Substitutions in an antibody Fv against a DUF2442 domain-containing protein

The target was a DUF2442 domain-containing protein from Geobacteraceae: MYWDVISATVTNHLEFSVTFADGLSGRVKLLPTHLHGVFAPLGDPDMFNRLQVSDGFVSWPGNIDLAPDAMYEAIRRDGEWLLD

The starting Fv, numbered sequentially along each chain, was: VH: QVQLVQSGAEVKKPGASVKVSCKASGYTSLHQRISWVRQAPGQGIEWMGWIFPLNGKANYAQKVQGRVTMTTDRSTSTAYMDLRSLRSDDTAVYYCARRLAYYPGLSDDEYYMEVWGQGTTVTVSS VL: DVVMTQSPLSLPVTLGQPASISCRSSQSLEVGKGYTFLNWFQQRPGQSPRRLIYKLSNRDSGVPDRFSGSGSGTDFTLKISRVEAEDVGFYYCMQDLQSTETFGGGTKVEIK

Computed backbone of the complex, before any changes:
């Protein structure tokens, strides 16, 4: 799919860059207010830095997966996705 | 409420193939990553792989790589696991289970909700 | 892949008494300052597996408080403080540190 993630690279704590299959790229930032529930562990840099791309989507240990179509739309619209 | 409904039991001979279905009902979310596991009689649970219906991509356990194909039919919200070149040690109950990918508006309770299919018994005997 | 080893394989228990199941992983399941990707599943006879505990010690919704998980690094324990008849079945540890989720061999809990 055109919204498949093909690469993702941590750029700062709670921030990574992403490139999609159609060449769209942008930034994803997890705001501190998003670090609750399933995302609470990502506040630790040792967790956040384990970011990986798994067959078209971004994930972390514990199968913390981000939906690539939602990510794509936010980046297409705003140039970035802020998870608040 | 989400349910995963699997196809019925199968009896196969060595060398044949089996295709198990897993239909999602209650919800039709494309964000449901579907995992497949199996459990041989009196044995533990073995992970076989997963498929992401949103893009149709799959990841397979090394032990079954080359013999398994996982697919989805998005129009029917159904996932399939096709295991080929069956051997007697493929006799097992096969389960599908789902895990969600995060999208805006998904609650923590919904994200953590665990859903399993009822299991499909596959018997391989000569 | 992370290898998960359980003991005992069979655990006969007395109603109302505590029970303890051990699990060992081939590598640490800890990340950072206390996030441990170890889960426990229950499988009653004839049923699908059911998650009891996630991330070491968190009880899943609807799981009785007699179930508790603990451990660190590579050594983990599921405890049932007072065994009830409905606790009969198989129990599995599982790691989800990696996307290749691997399970322990299982422990059969039976009433004496």
């Amino acid at each position: 799919m055109y919204w498949d993630v093909i690469s993702a690279t941590v750029t700062n704590h709670l921030e990574f860059s992403v490139t999609f299959a159609d060449g769209l790229s942008g930034r994803v930032k997890l705001l501190p207010t998003h670090l609750h529930g399933v995302f609470a562990p990502l506040g630790d840099p040792d967790m956040f830095n384990r970011l990986q791309v798994s067959d078209g989507f971004v994930s972390w240990p514990g199968n913390i997966d981000l939906a690539p179509d939602a990510m794509y739309e936010a980046i297409r619209r705003d140039g970035e996705w802020l998870l608040d | 409420q989400v349910q995963l409904v699997q196809s019925g039991a199968e009896v196969k001979k060595p060398g044949a193939s089996v295709k198990v279905s897993c239909k999602a009902s209650g919800y039709t979310s494309l964000h449901q990553r579907i995992s497949w596991v199996r459990q041989a009689p009196g044995q533990g649970i073995e992970w076989m792989g997963w498929i992401f219906p949103l893009n149709g991509k799959a990841n397979y356990a090394q032990k079954v790589q080359g013999r398994v194909t996982m697919t989805t039919d998005r129009s029917t919200s159904t996932a399939y696991m096709d295991l080929r070149s069956l051997r007697s040690d493929d006799t097992a109950v096969y389960y599908c289970a789902r895990r969600l990918a995060y999208y805006p508006g998904l609650s923590d309770d919904e994200y953590y909700m665990e859903v399993w299919g009822q299991g499909t018994t596959v018997t391989v005997s000569s | 892949d992370v290898v998960m080893t359980q003991s005992p394989l069979s655990l006969p228990v007395t109603l109302g008494q505590p029970a303890s199941i051990s699990c060992r992983s081939s590598q640490s399941l800890e990340v950072g300052k206390g996030y441990t990707f170890l889960n426990w599943f229950q499988q009653r006879p004839g049923q699908s597996p059911r998650r009891l505990i996630y991330k070491l010690s968190n009880r899943d919704s609807g799981v009785p408080d007699r179930f508790s998980g603990s451990g660190s690094g590579t050594d983990f324990t599921l405890k049932i403080s007072r065994v009830e008849a409905e606790d009969v079945g198989f129990y599995y540890c599982m790691q989800d540190l990696q996307s290749t989720e691997t399970f322990g061999g299982g422990t059969k809990v039976e009433i004496k």

All structures and binding effects described here were predicted, not measured.

The first mutant combined heavy N59L, heavy Y103Q and light K33L. Heavy N59 had grazed target D55, heavy Y103 had brushed target A67 and A70, and light K33 had hydrogen-bonded through its backbone to target D44. Computed binding went down, so the starting design remained the parent sequence. Light L33 kept the backbone bond, heavy Q103 stayed peripheral, and heavy L59 had no lasting contact. Removing a positive charge near an acidic residue may have hurt, but the three effects could not be separated.

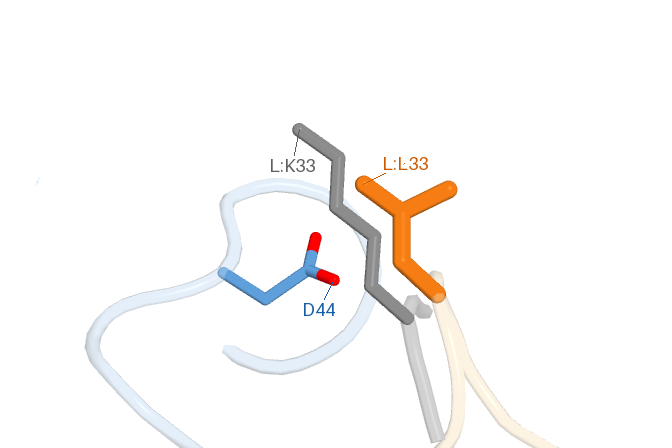
Light K33L is shown beside target D44, with the old side chain in gray, the new one in orange and target residues in blue. The close-ups each come from a single predicted structure, whose polar contacts are dashed; the discussion ignores those that don't recur across predictions.

Heavy Y103V was tested alone, at the CDR-H3 position that skimmed target A67 and A70. Computed binding held about level, and the substitution was not kept. Valine made the same glancing contacts, suggesting that the aromatic ring had contributed little.

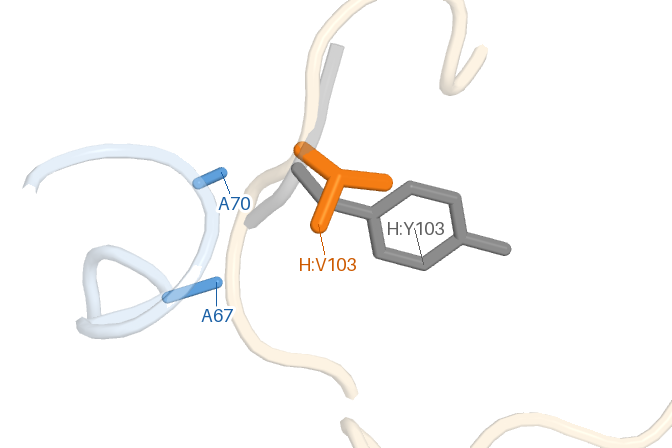
Heavy Y103V is shown with target A67 and A70.

In CDR-H2, heavy F52R replaced a ring that lay against target F57 and P68. Computed binding went up, and this mutant became the parent sequence. The arginine gave up target P68 but still rested on F57 and formed a salt bridge with D65. It probably suited this mixed surface because its long stem can lie along an aromatic ring while its charged tip reaches a carboxylate.

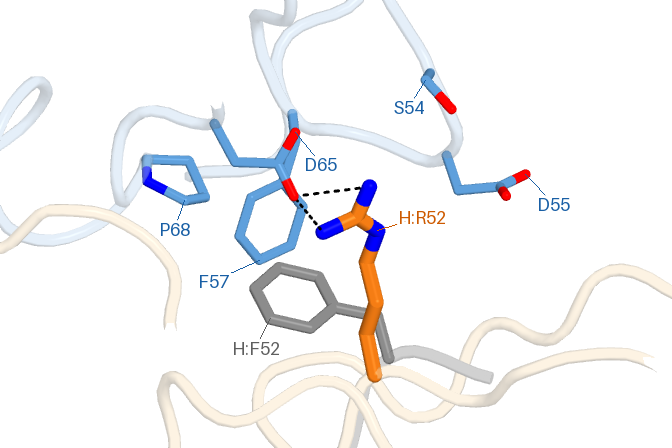
Heavy F52R is shown with target S54, D55, F57, D65 and P68.

Heavy R52V then put a short, branched side chain in place of the arginine touching target F57 and D65. This sent computed binding down, and the arginine stayed. Valine still met target F57 but could not form the salt bridge, while heavy R33 switched from target N63 to S54 and D55. Nonpolar contact alone seemed insufficient at heavy 52.

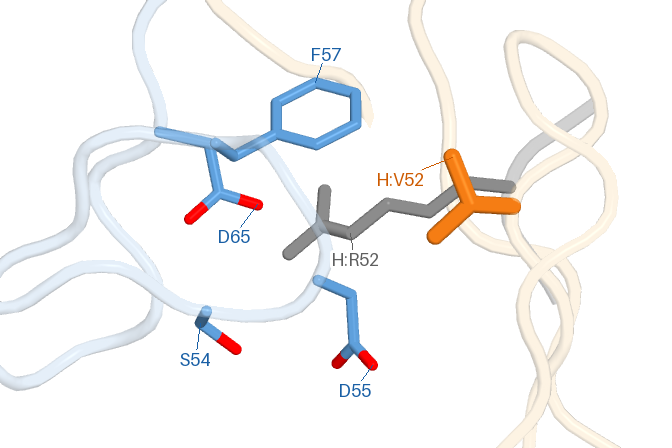
Heavy R52V is shown with target S54, D55, F57 and D65.

Light G32Y added a ring in CDR-L1, where the glycine had only fleeting contact with target D44 and D46. Computed binding fell, leaving the parent sequence unchanged. The tyrosine leaned on target D44, but neighboring light K33 lost its backbone bond to that residue, and backbone bonds around target G62 were rearranged. The loop may have needed glycine's flexibility or small size.

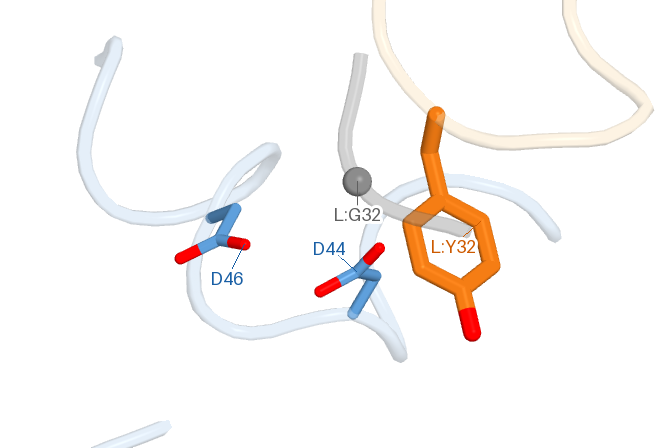
Light G32Y is shown with target D44 and D46.

Heavy Y102W enlarged a CDR-H3 residue that sat against target H34, F39 and L66 and made backbone hydrogen bonds with D65 and A67. Computed binding rose, and the tryptophan was carried forward. It preserved those interactions and also reached target W81 and L83, which the tyrosine had touched in the starting design but not in the parent sequence. The larger ring probably filled this mostly hydrophobic pocket more completely.

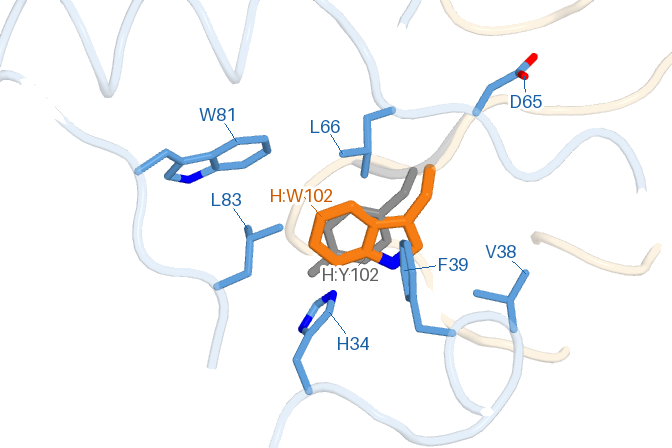
Heavy Y102W is shown with target H34, V38, F39, D65, L66, W81 and L83.

The next mutant paired heavy N55Y with light F37N. Heavy N55 had touched target M1 and hydrogen-bonded to D4 and the backbone of D55, while light F37 had covered target M47, P61 and G62. Computed binding dropped steeply, and neither substitution was retained. The Fv shifted on the target. Heavy Y55 engaged target G56 and F57 instead of the former partners, and light N37 held only target G62, with a hydrogen bond to its backbone. Losing either the polar anchor or the hydrophobic cover could have been responsible.

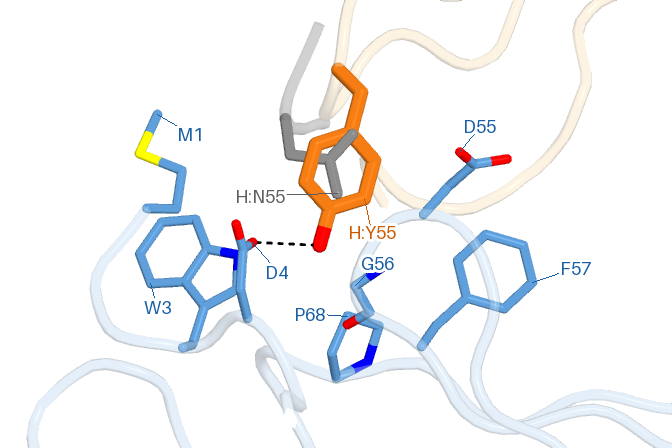
Heavy N55Y is shown with target M1, W3, D4, D55, G56, F57 and P68.

Light L97I changed the branching of a CDR-L3 side chain that rested on target P61. There was no appreciable change in computed binding, so leucine remained. Isoleucine only brushed target R50, P61 and G62, which suggested that a snug fit here mattered little.

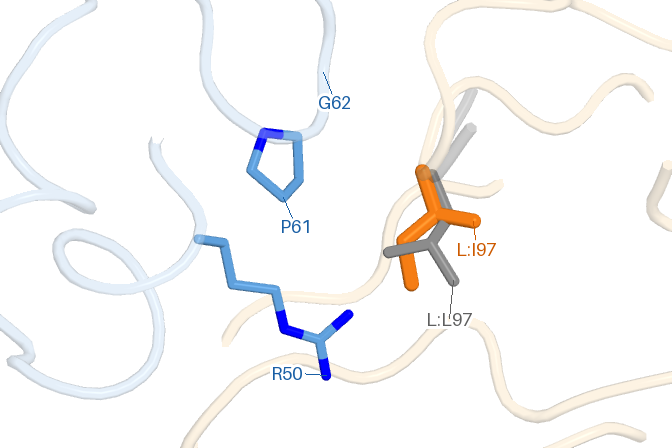
Light L97I is shown with target R50, P61 and G62.

Heavy K57R and heavy Y112R were introduced together. The lysine had formed a salt bridge with target D4 and touched D55, and the tyrosine had lain against target V38. With computed binding going up, the pair entered the parent sequence. Both arginines kept their predecessors' contacts. Elsewhere, heavy R52 added a salt bridge to target D55 and heavy D108 hydrogen-bonded to target H36, although heavy Y111 lost a bond to the target N63 backbone. Extra positive charge may have suited the acidic target, but neither substitution could be credited alone.

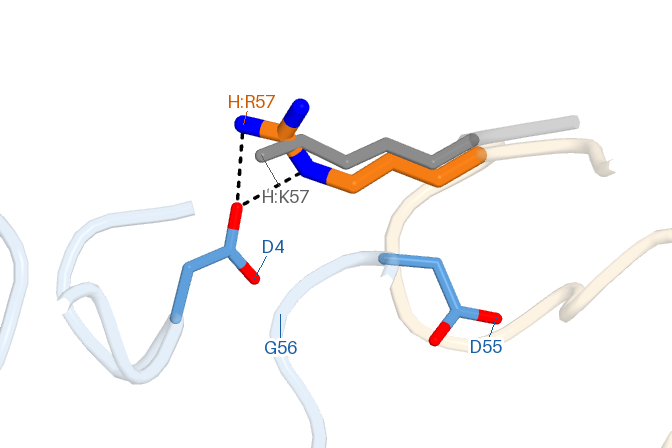
Heavy K57R is shown with target D4, D55 and G56.

Light S99R placed an arginine in CDR-L3, where serine had grazed target N63. Computed binding went down, and serine was retained. The arginine merely skimmed target S54 and found no acidic partner. The contacts did not explain the loss, but added positive charge was evidently not favored everywhere.

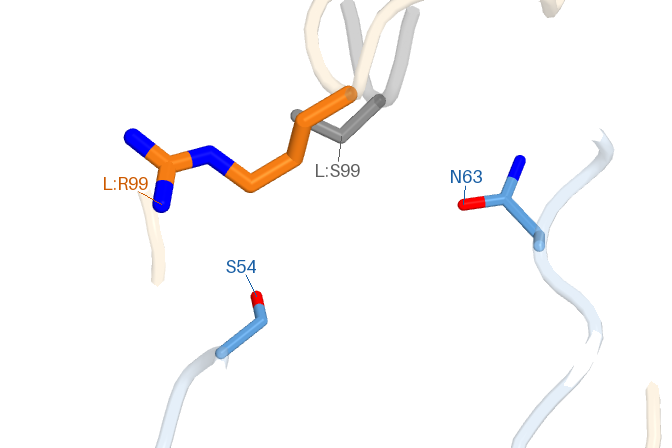
Light S99R is shown with target S54 and N63.

In CDR-H1, heavy H31S shortened a residue that pressed against target A67 and D69 and hydrogen-bonded to D69. The result was a decline in computed binding, so the parent sequence kept histidine. Serine preserved the hydrogen bond but lost the packing, and the salt bridge from heavy R52 to target D55 also disappeared. The ring's bulk probably mattered in addition to its polarity.

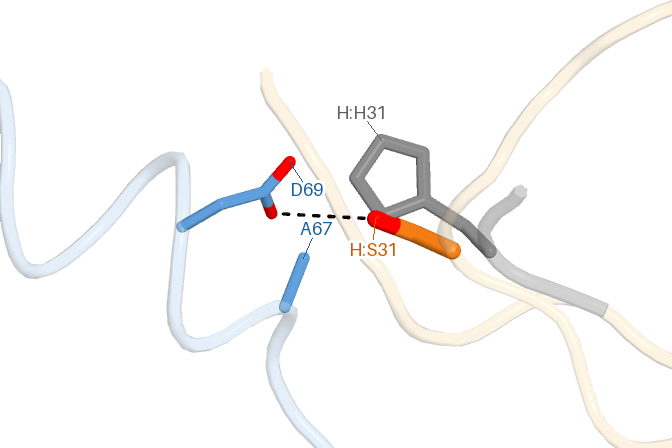
Heavy H31S is shown with target A67 and D69.

Another mutant combined heavy R52N, heavy P104I and light V31P. Heavy R52 had touched target F57 and formed salt bridges with D55 and D65, heavy P104 had met target A70 and W81, and light V31 had contacted target D46, M47 and R50. Computed binding plunged, and the mutant was discarded. The Fv could not be placed reliably, so no new contacts could be read. Removing the charge at heavy 52 was a plausible cause, given the earlier valine result, but removing one proline and adding another could also have reshaped two loops.

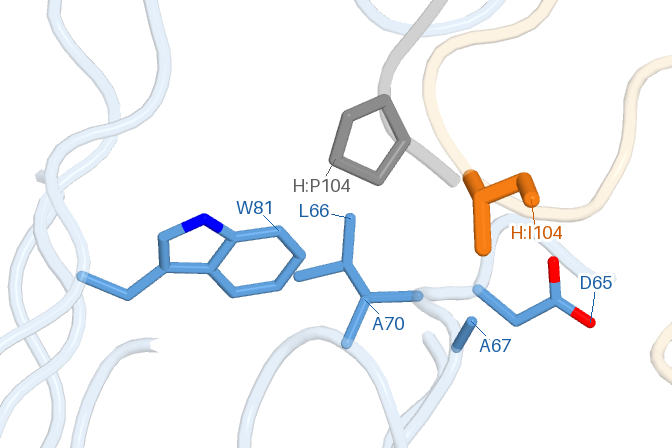
Heavy P104I, overlaid on the parent sequence's pose, is shown with target D65, L66, A67, A70 and W81.

Heavy P53F, light V31L and light L56A came next. Of the old residues, only light V31 had consistently touched the target, at D46, M47 and R50. Computed binding went up, and all three substitutions were carried forward. Light L31 kept target M47 and R50 and exchanged D46 for P61, while heavy F53 and light A56 made no lasting target contact. Leucine may have fitted this more nonpolar patch better, though the other two could have helped indirectly through loop shape.

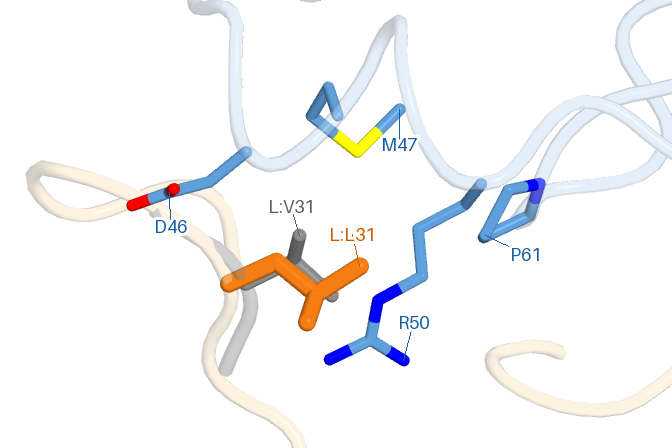
Light V31L is shown with target D46, M47, R50 and P61.

Heavy W50Q replaced a CDR-H2 tryptophan that hydrogen-bonded to target D55. Computed binding stayed much the same, and the parent sequence stood. Glutamine had no persistent target contact and heavy R52 let go of target D55, while heavy N59 gained a hydrogen bond to target S54. These bonds to target D55 therefore appeared dispensable or replaceable.

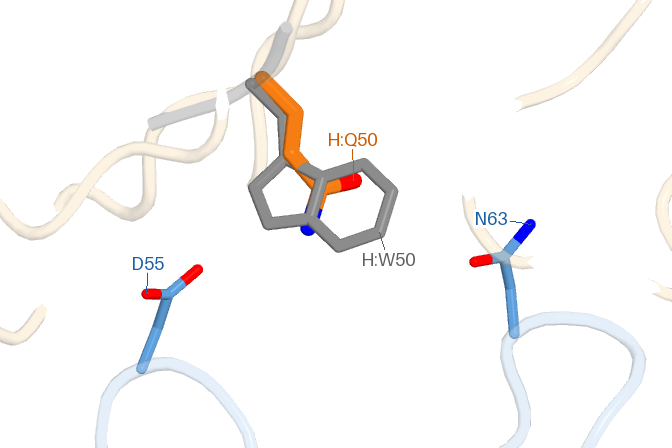
Heavy W50Q is shown with target D55 and N63.

Heavy W50H was combined with heavy W102K. Heavy W50 had bonded to target D55, and heavy W102 had occupied the pocket of target H34, F39, L66, W81 and L83. Computed binding fell sharply, and both tryptophans stayed. Heavy H50 kept the bond to target D55. Heavy K102 made backbone bonds with target D65 and A67 but reached only F39 and L66 in the pocket. Since heavy 50 had tolerated glutamine, the likelier cause was a slender, charged side chain in a hydrophobic site, although lysine was never tested alone.

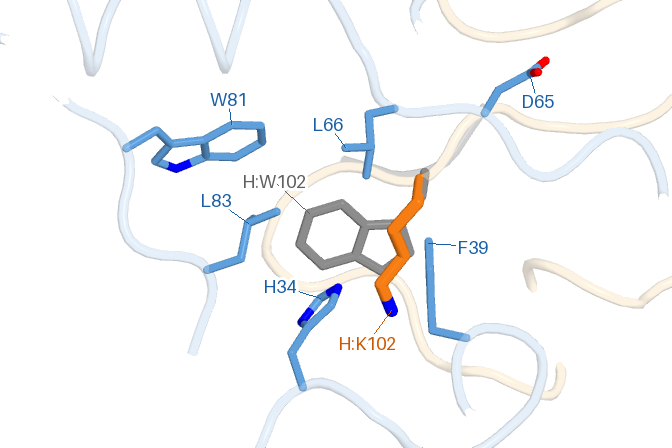
Heavy W102K is shown with target H34, F39, D65, L66, W81 and L83.

The best design carried heavy F52R, P53F, K57R, Y102W and Y112R with light V31L and L56A. Its computed binding was far above that of the start, and its interface was predicted with confidence.

Its sequence was: VH: QVQLVQSGAEVKKPGASVKVSCKASGYTSLHQRISWVRQAPGQGIEWMGWIRFLNGRANYAQKVQGRVTMTTDRSTSTAYMDLRSLRSDDTAVYYCARRLAWYPGLSDDEYRMEVWGQGTTVTVSS VL: DVVMTQSPLSLPVTLGQPASISCRSSQSLELGKGYTFLNWFQQRPGQSPRRLIYKASNRDSGVPDRFSGSGSGTDFTLKISRVEAEDVGFYYCMQDLQSTETFGGGTKVEIK

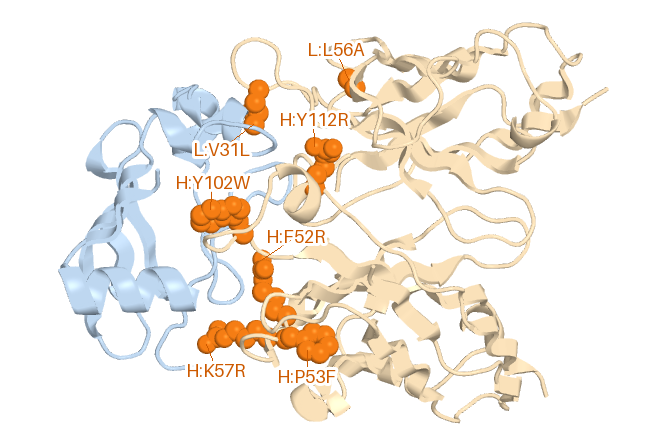
The final complex is shown with the target in pale blue, the Fv in pale orange and side chains that differ from the start as orange spheres.

The predictions most clearly favored a large aromatic side chain at heavy 102, filling the pocket of target H34, F39, L66, W81 and L83, and arginine at heavy 52, spanning target F57 and D65. They also preferred histidine over serine at heavy 31, beside target D69, and glycine over tyrosine at light 32. Evidence from combined substitutions, which was less certain, supported a small polar residue at heavy 55 and a basic one at heavy 57 near target D4, arginine at heavy 112, and hydrophobic residues at light 31 and 37 over target M47 and P61. Heavy 50, heavy 103 and light 97 each tolerated a substitution made alone. The predictions argued against losing the charge at heavy 52, placing lysine in the hydrophobic pocket, or adding arginine at light 99, where it had no acidic partner.